A tyrosine on a loop of a bacterial DUF1801 domain-containing protein marks the site studied here, which extends across several strands to loops bearing lysines and threonines.

Target sequence: MTKASDHDAYIAAAPEDLRPLLENLRAQLSRTLVDAEEIIAYNMPGFRIGKTIVAGYAAFTKQCGIYVSPGSISSLAGDIAEAGLKATKTGVTFSPSNPIPDELIEKLAQASRNDHFASSGSTLSKRRR

Starting minibinder, 63 residues: ESIKELLKIIEKYLKKQKGEERIYAIMIYYDLKDLYEEYESDDEDFYKDIKEFLEKFKEELKQ

In silico complex, binder last:
């Protein structure tokens, strides 16, 4: 299995059945995480804001996963359960037969961003008068 | 190497990782560990996927 150089290559190498889900996940993460750049780290597609990878995703043989902060998983446990999805400490598993709703992707991504940058909300790196 | 052995090796490599990308590596590690330990599947591809993923992840962490 070859290493993917970018998200396009990663999704193209993924199982055909999963590609529409991965494209949608990629699109929703990109929309929600404004100013994030796409990266590959540890041969895994991710979204980085500054130096912090806020979210990522993976394809397996029959399912996909989204990676987010543990605080995102715990704070959205109810939403994840209502969607009928499986969660780990840092991820949510979904598939073509058990897809992840767009709203949940958005909530997870935003929560993960907030967790990584929570302390910056009261003191910004930019000074303002 | 078994999944259990791979997880132990990866844990050792994670302790040597530095910088901002280490947090992402930790997120990946805990997801795979939980999938293996907490979820039961009757699909052999599920465990094969976890093992193959861990093997590749281990190699990425070696550098």
């Amino acid at each position: 299995m070859t290493k993917a150089s970018d998200h396009d290559a990663y999704i193209a190498a993924a199982p055909e059945d999963l590609r529409p889900l991965l494209e949608n996940l990629r699109a929703q993460l990109s929309r929600t995480l404004v100013d994030a750049e796409e990266i590959i780290a540890y041969n895994m597609p991710g979204f980085r804001i500054g130096k912090t990878i806020v979210a990522g995703y993976a394809a397996f043989t029959k399912q996909c996963g989204i990676y987010v902060s543990p605080g995102s998983i715990s704070s959205l446990a109810g939403d994840i359960a209502e969607a009928g999805l499986k969660a780990t400490k840092t991820g949510v598993t979904f598939s073509p037969s058990n897809p992840i709703p767009d709203e949940l992707i958005e909530k997870l991504a935003q929560a993960s961003r907030n967790d990584h940058f929570a302390s910056s909300g009261s003191t910004l790196s930019k000074r303002r008068r | 190497e078994s999944i259990k052995e791979l997880l132990k090796i990866i844990e050792k490599y994670l302790k040597k990782q530095k910088g901002e990308e280490r947090i992402y590596a930790i997120m990946i590690y805990y997801d795979l560990k939980d999938l293996y330990e907490e979820y039961e599947s009757d699909d052999e591809d599920f465990y094969k996927d976890i093992k193959e993923f861990l093997e590749k992840f281990k190699e990425e962490l070696k550098q």

Every structure and outcome below is a computed prediction rather than a laboratory measurement. Each mutant is made from the current lead, initially the starting design, and compared with it. Changes are always in the binder, whose second and third helices face the target.

Problem: The first mutant has D to N at position 34 and L to E at position 35, both in helix 2. Both original residues touch target T88, and D34 also forms a salt bridge and a hydrogen bond with target K89. What happens?

Solution: The pair is expected to reduce affinity sharply. No reliable bound arrangement emerges, so new contacts cannot be assigned. Removing a bridging charge and replacing a nonpolar side chain with an acid could both contribute.

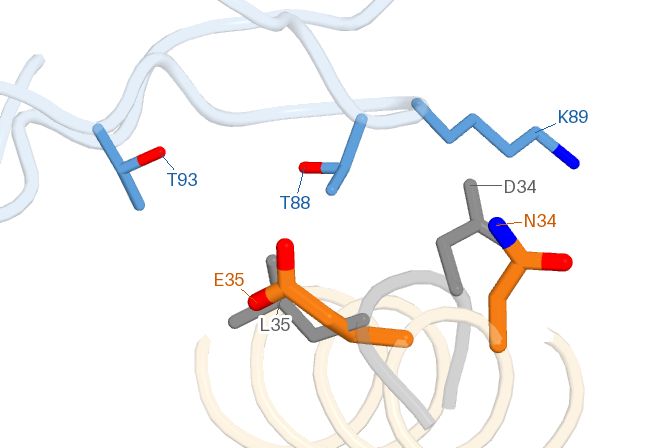
D to N at position 34 and L to E at position 35, with old side chains gray, new ones orange, and target T88, K89 and T93 blue. Dashes in these pictures mark polar contacts in a single prediction; the description keeps to bonds found in a majority of the models.

Problem: Binder Y24 lies against target A41, M44, I53, G56 and Y67 and hydrogen-bonds to the P45 backbone. Binder D31 touches target Y67 and bonds to T88 and T90. What follows from Y to F at position 24 with D to S at position 31?

Solution: This mutant is expected to enhance affinity and becomes the current lead. F24 gives up P45 and Y67 but keeps its other partners, while S31 retains both hydrogen bonds. The largely nonpolar pocket may not need a hydroxyl, and serine may be easier to bury than aspartate, though neither change is isolated.

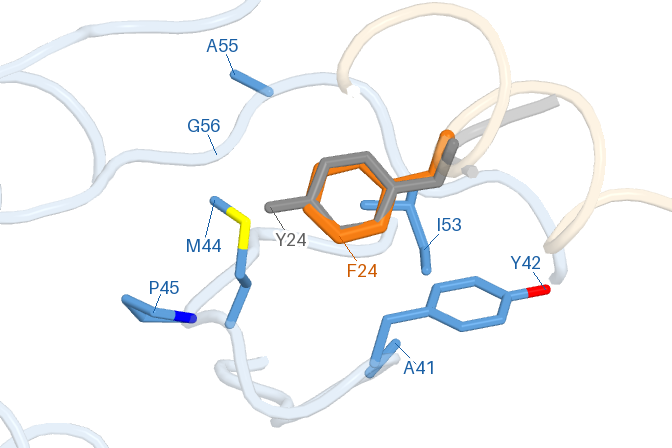
Y to F at position 24, among target A41, M44, P45, I53 and G56.

Problem: How does M to L at position 27 fare with D to T at position 49? Binder M27 rests on target V68 and T90. In helix 3, D49 touches target F60 and hydrogen-bonds to the backbone and side chain of T61.

Solution: Affinity is expected to be greatly reduced, and the binder cannot be placed with confidence. Disrupted bonding to T61 is one possible cause.

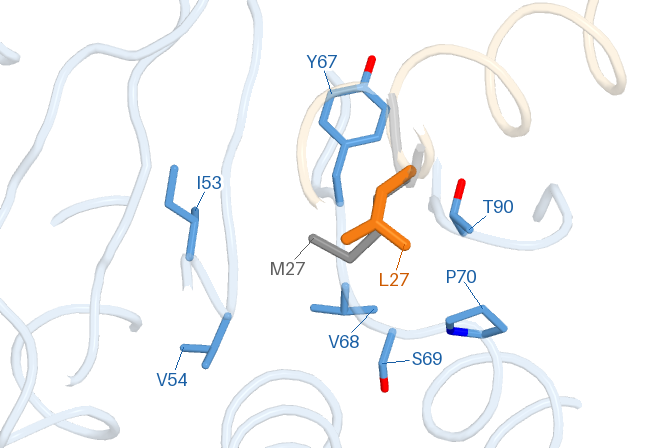
M to L at position 27, near target V68, P70 and T90.

Problem: Binder R22 only grazes target Y42, the loop tyrosine, while D49 bonds to target T61. What about R to W at position 22 and D to W at position 49?

Solution: A large reduction in affinity is expected. W22 finds no lasting partner, W49 keeps only target F60, and binder D34 loses its salt bridge. Tryptophan probably cannot replace aspartate as a compact hydrogen-bond acceptor beside T61.

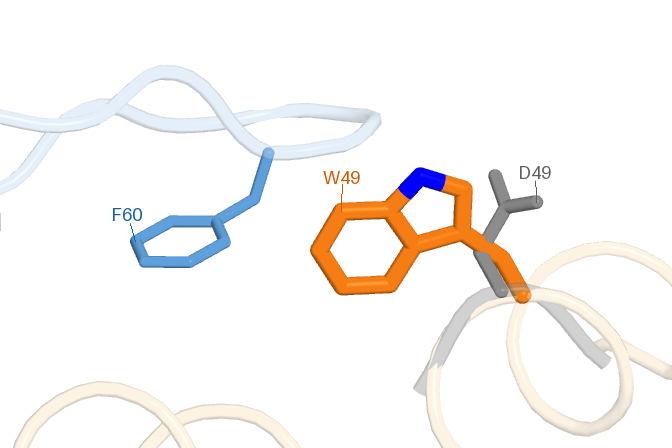
D to W at position 49 beside target F60, with the old binder overlaid on the new pose.

Problem: Take A to L at position 25 and E to D at position 60. Both original residues touch target Y42, and E60 also meets N43 and pairs with K3 on the target. Which way does affinity move?

Solution: The changes are expected to reduce it substantially. Both residues still reach Y42, and D60 keeps the salt bridge but loses N43. Farther away, binder D34 loses its bridge to target K89, suggesting that altered sizes around Y42 disturb the wider fit.

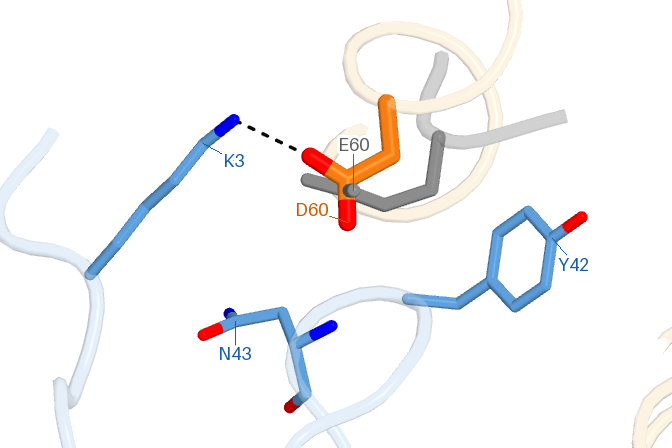
E to D at position 60, with target K3, Y42 and N43.

Problem: Binder E21 and F57 contact target Y42, while D45 touches target T61 and forms a salt bridge with K62. What comes of E to T at position 21, D to E at position 45 and F to L at position 57?

Solution: Affinity is expected to stay about the same, so the current lead remains. T21 hydrogen-bonds to Y42 and reaches target A41 and I53, while E45 and L57 keep their partners. Hydrogen bonds lost by binder Q17 and Y39 may offset the gains.

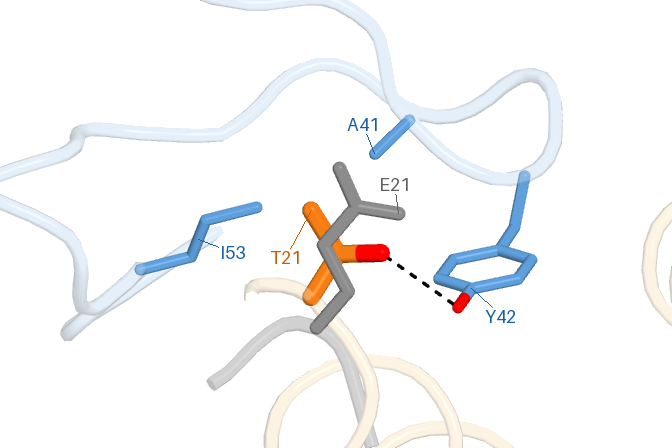
E to T at position 21, beside target A41, Y42 and I53.

Problem: Suppose M to L at position 27 accompanies Y to W at position 39. M27 contacts target V68 and T90, and Y39 touches target K86 and bonds to the A87 backbone. What is the effect?

Solution: This combination is expected to reduce affinity. L27 keeps its partners and adds target P70, but W39 merely brushes K86 and makes no bond to A87. Binder D43 also loses its bridge to target K62. The cost may be spread over several contacts.

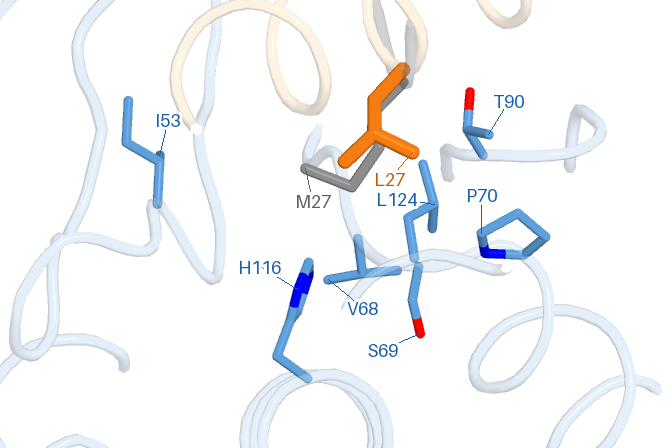
M to L at position 27, among target V68, P70, T90 and H116.

Problem: Binder Y30 skims target K89 and T90, while D34 holds K89 by a salt bridge and a hydrogen bond. How do Y to H at position 30 and D to T at position 34 perform?

Solution: They are expected to reduce affinity greatly. H30 rests against K89, but T34 keeps only target T88. As in the first mutant, removing the acid facing that lysine is a plausible cause.

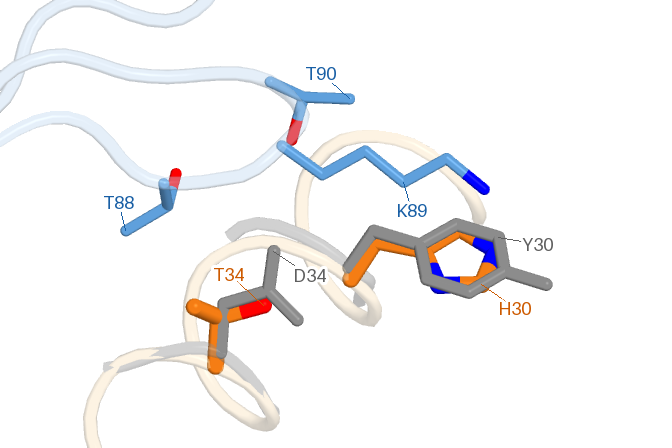
D to T at position 34 and Y to H at position 30, with target T88, K89 and T90.

Problem: What follows from Y to N at position 39 and E to W at position 60? Y39 engages target K86 and A87, while E60 pairs with target K3 and touches Y42 and N43.

Solution: Reduced affinity is expected. N39 hardly reaches K86, and W60 keeps its neighbours without the salt bridge. The added ring surface apparently does not repay the lost polar contacts.

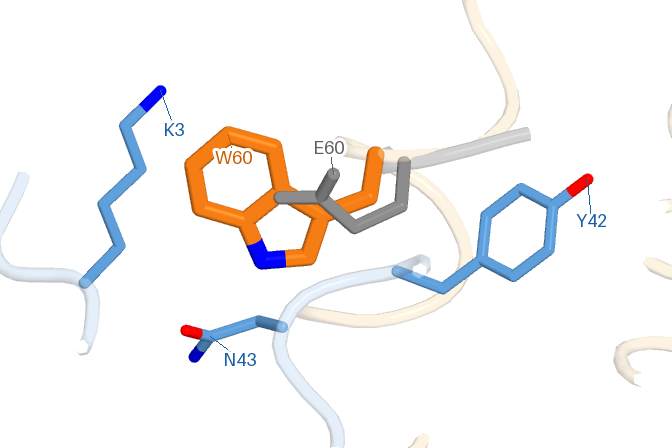
E to W at position 60, beside target K3, Y42 and N43.

Problem: Binder F24 occupies the pocket of target A41, M44, I53 and G56, and F46 grazes target Q63. Where do F to Y at position 24 and F to W at position 46 lead?

Solution: The mutant is expected to reduce affinity. Y24 regains its bond to target P45, and W46 contacts target F60 and Q63, but binder Y39, D43 and K56 lose interactions. The larger side chains may fit at their expense.

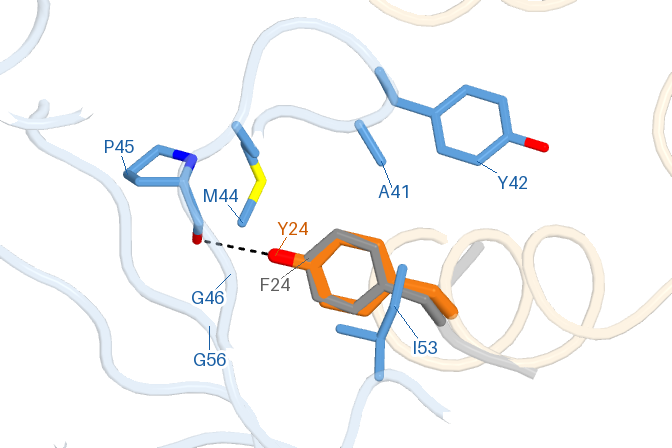
F to Y at position 24, among target A41, M44, P45 and I53.

Problem: Now combine E to T at position 21, D to E at position 45 and F to L at position 46. On the target, E21 meets Y42, D45 meets T61 and K62, and F46 brushes Q63. What results?

Solution: These changes are expected to enhance affinity, and all three carry forward. T21 hydrogen-bonds to Y42 and touches target I53, E45 lies against T61 and K62, and L46 still just brushes Q63. Binder I28 gains target Y42, and binder L35 gains target F60. The first two changes are neutral alongside L57, so the smaller residue at 46 may help the helices settle.

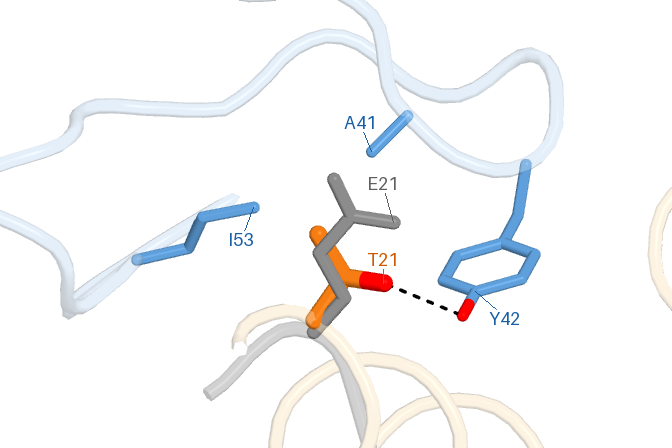
E to T at position 21, with target A41, Y42 and I53.

Problem: Binder F24 fills its nonpolar pocket, and E38 scarcely reaches target A87. How about F to H at position 24 with E to Q at position 38?

Solution: Expected affinity is sharply reduced. Q38 bonds to the A87 backbone, but H24 loses target M44 and G56 while picking up Y42, and binder D34 loses its salt bridge. A smaller, more polar ring probably suits this pocket poorly.

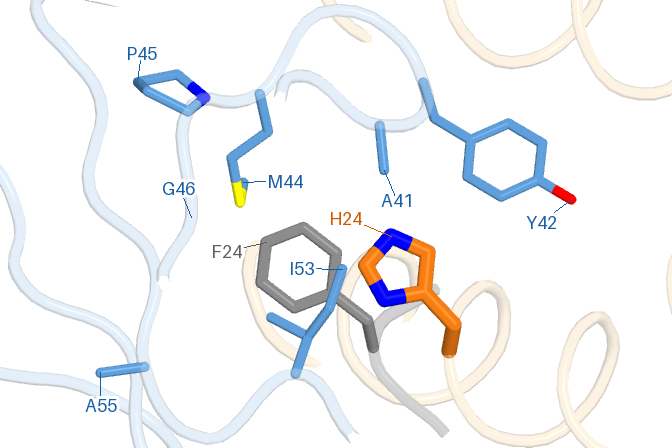
F to H at position 24, near target A41, Y42, M44 and I53.

Problem: Consider E to D at position 38 and E to L at position 45. E38 lightly touches target A87, and E45 lies along target T61 and K62. What is predicted?

Solution: The pair is expected to reduce affinity considerably. D38 has no stable contact and L45 keeps both neighbours, so the contacts explain little. Losing negative charge near K62 might matter.

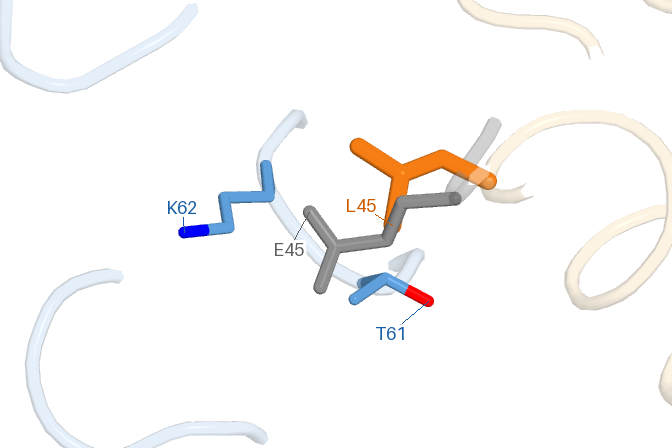
E to L at position 45, beside target T61 and K62.

Problem: Binder Y30 now leans on target K89, and F53 on target M44 and F60. What do Y to E at position 30 and F to I at position 53 do?

Solution: Together they are expected to enhance affinity, and this mutant becomes the current lead. E30 touches target K89 and T90, binder I53 keeps only F60, and binder I23 reaches target H116. An acid may complement the lysine, or a smaller residue at 53 may ease packing.

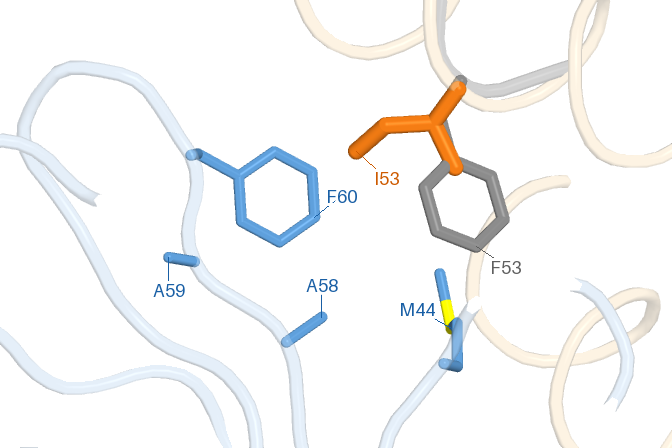
F to I at position 53, with target M44, A58 and F60.

Problem: In helix 2, S31 sits against target Y67 and bonds to T88 and T90. Binder E60 pairs with target K3 and touches Y42 and N43. What happens with S to R at position 31 and E to A at position 60?

Solution: The changes are expected to reduce affinity greatly, and the binder shifts on the target. R31 meets target M44 and Y67 but makes neither hydrogen bond, A60 keeps only Y42, and binder T21 lets go of that tyrosine. Arginine is probably too long for the space serine occupies, and the lost bridge to K3 may add to the cost.

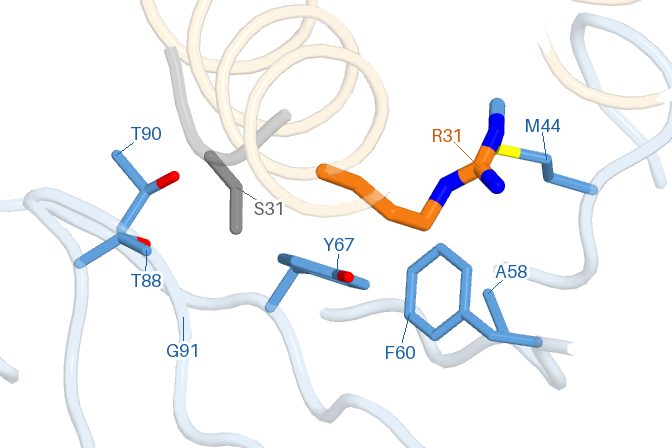
S to R at position 31, among target M44, Y67, T88 and T90.

Problem: How does the binder respond to M to N at position 27 and E to Q at position 45? M27 covers target V68 and T90, and E45 now forms a salt bridge with target K62.

Solution: A steep reduction in affinity is expected. N27 keeps T90 but loses V68, while Q45 trades the bridge for a hydrogen bond to target T61. Both nonpolar packing and charge pairing may be missed.

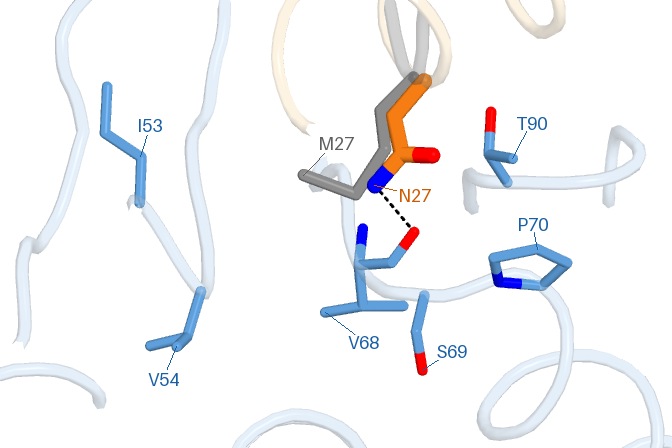
M to N at position 27, near target V68, P70 and T90.

Problem: Q17, in a binder loop, just skims target Y42, while F57 in helix 3 rests against it. What do Q to Y at position 17 and F to L at position 57 bring?

Solution: They are expected to enhance affinity, and both are kept. Y17 still only skims Y42, and L57 stays against it. Binder E60 gains a bond to the Y42 backbone while losing target N43, and binder L46 and K56 reach target F60 and N43 respectively. Leucine may let helix 3 settle closer, but it also appears in an earlier neutral mutant, so any benefit seems to depend on context.

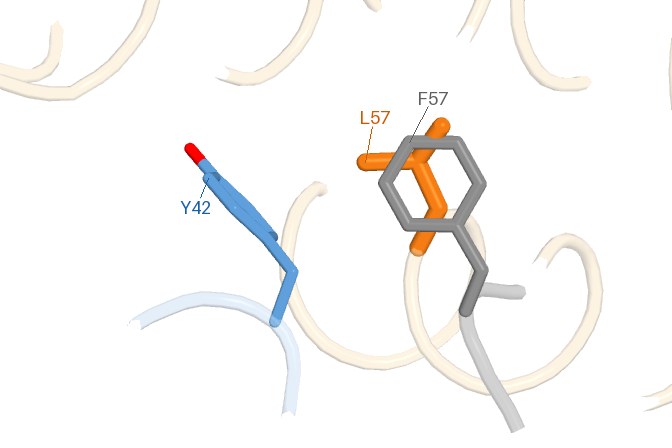
F to L at position 57, beside target Y42.

Problem: Binder L35 now lies on target F60, and E52 in helix 3 has no lasting target partner. How do L to E at position 35 and E to K at position 52 fare?

Solution: Affinity is expected to be much reduced. E35 forms a salt bridge with target K86 but leaves F60, as does binder L46. The new charge pair probably cannot make up for uncovering that ring.

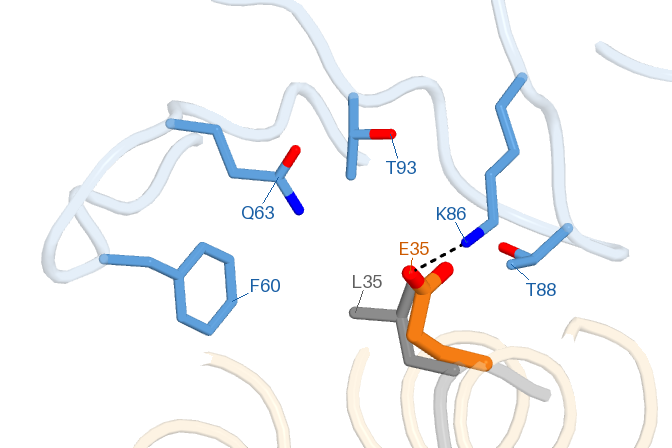
L to E at position 35, with target F60, K86 and T88.

Problem: Binder E1 makes no regular contact, L32 in helix 2 touches target F60, and E38 grazes target K86. What comes of E to Q at position 1, L to N at position 32 and E to D at position 38?

Solution: This mutant is expected to reduce affinity severely, and no dependable complex is predicted. A polar amide against F60 is a plausible cause, although D38 also features in an earlier large loss.

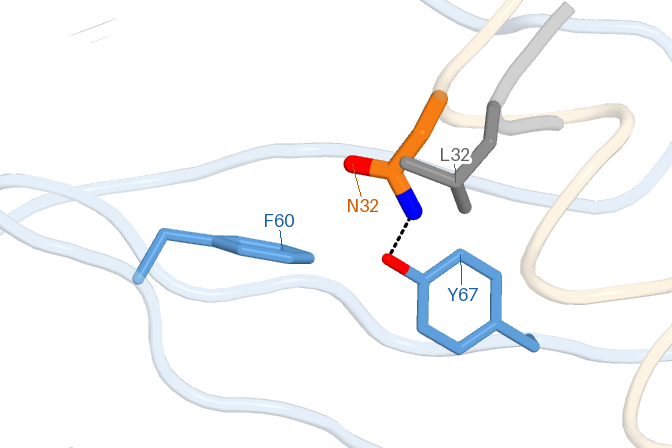
L to N at position 32, beside target F60 and Y67.

The best design overall is the mutant that introduces Y17 and L57, which also carries T21, F24, E30, S31, E45, L46 and I53. Its interface is predicted with confidence, and its changes are expected to enhance affinity greatly over the start.

Final sequence: ESIKELLKIIEKYLKKYKGETRIFAIMIYESLKDLYEEYESDDEELYKDIKEILEKLKEELKQ

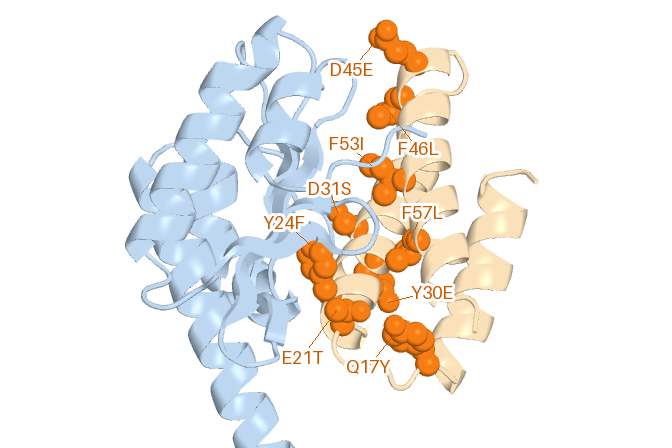
The final complex, with the target pale blue, the binder pale orange, and side chains that differ from the start as orange spheres.

The predictions favor a nonpolar core: phenylalanine at binder position 24 in the pocket of target A41, M44, I53 and G56, and methionine at 27 against target V68 and T90. Aliphatic side chains at 32, 35, 46 and 53 cover target F60, while binder T21, A25, I28, L57, E60 and L61 surround target Y42. They also favor a small hydrogen-bonding residue at 31 beside target T88, and acids at 34, 45 and 49 facing target K89, K62 and T61 respectively.

Because the changes come in groups, lessons about single positions remain inferences. The predictions argue against removing those acids, placing polar residues at 24, 27, 32 or 35, and adding bulk at 25, 31, 46 or 49, even when the change brings a new contact.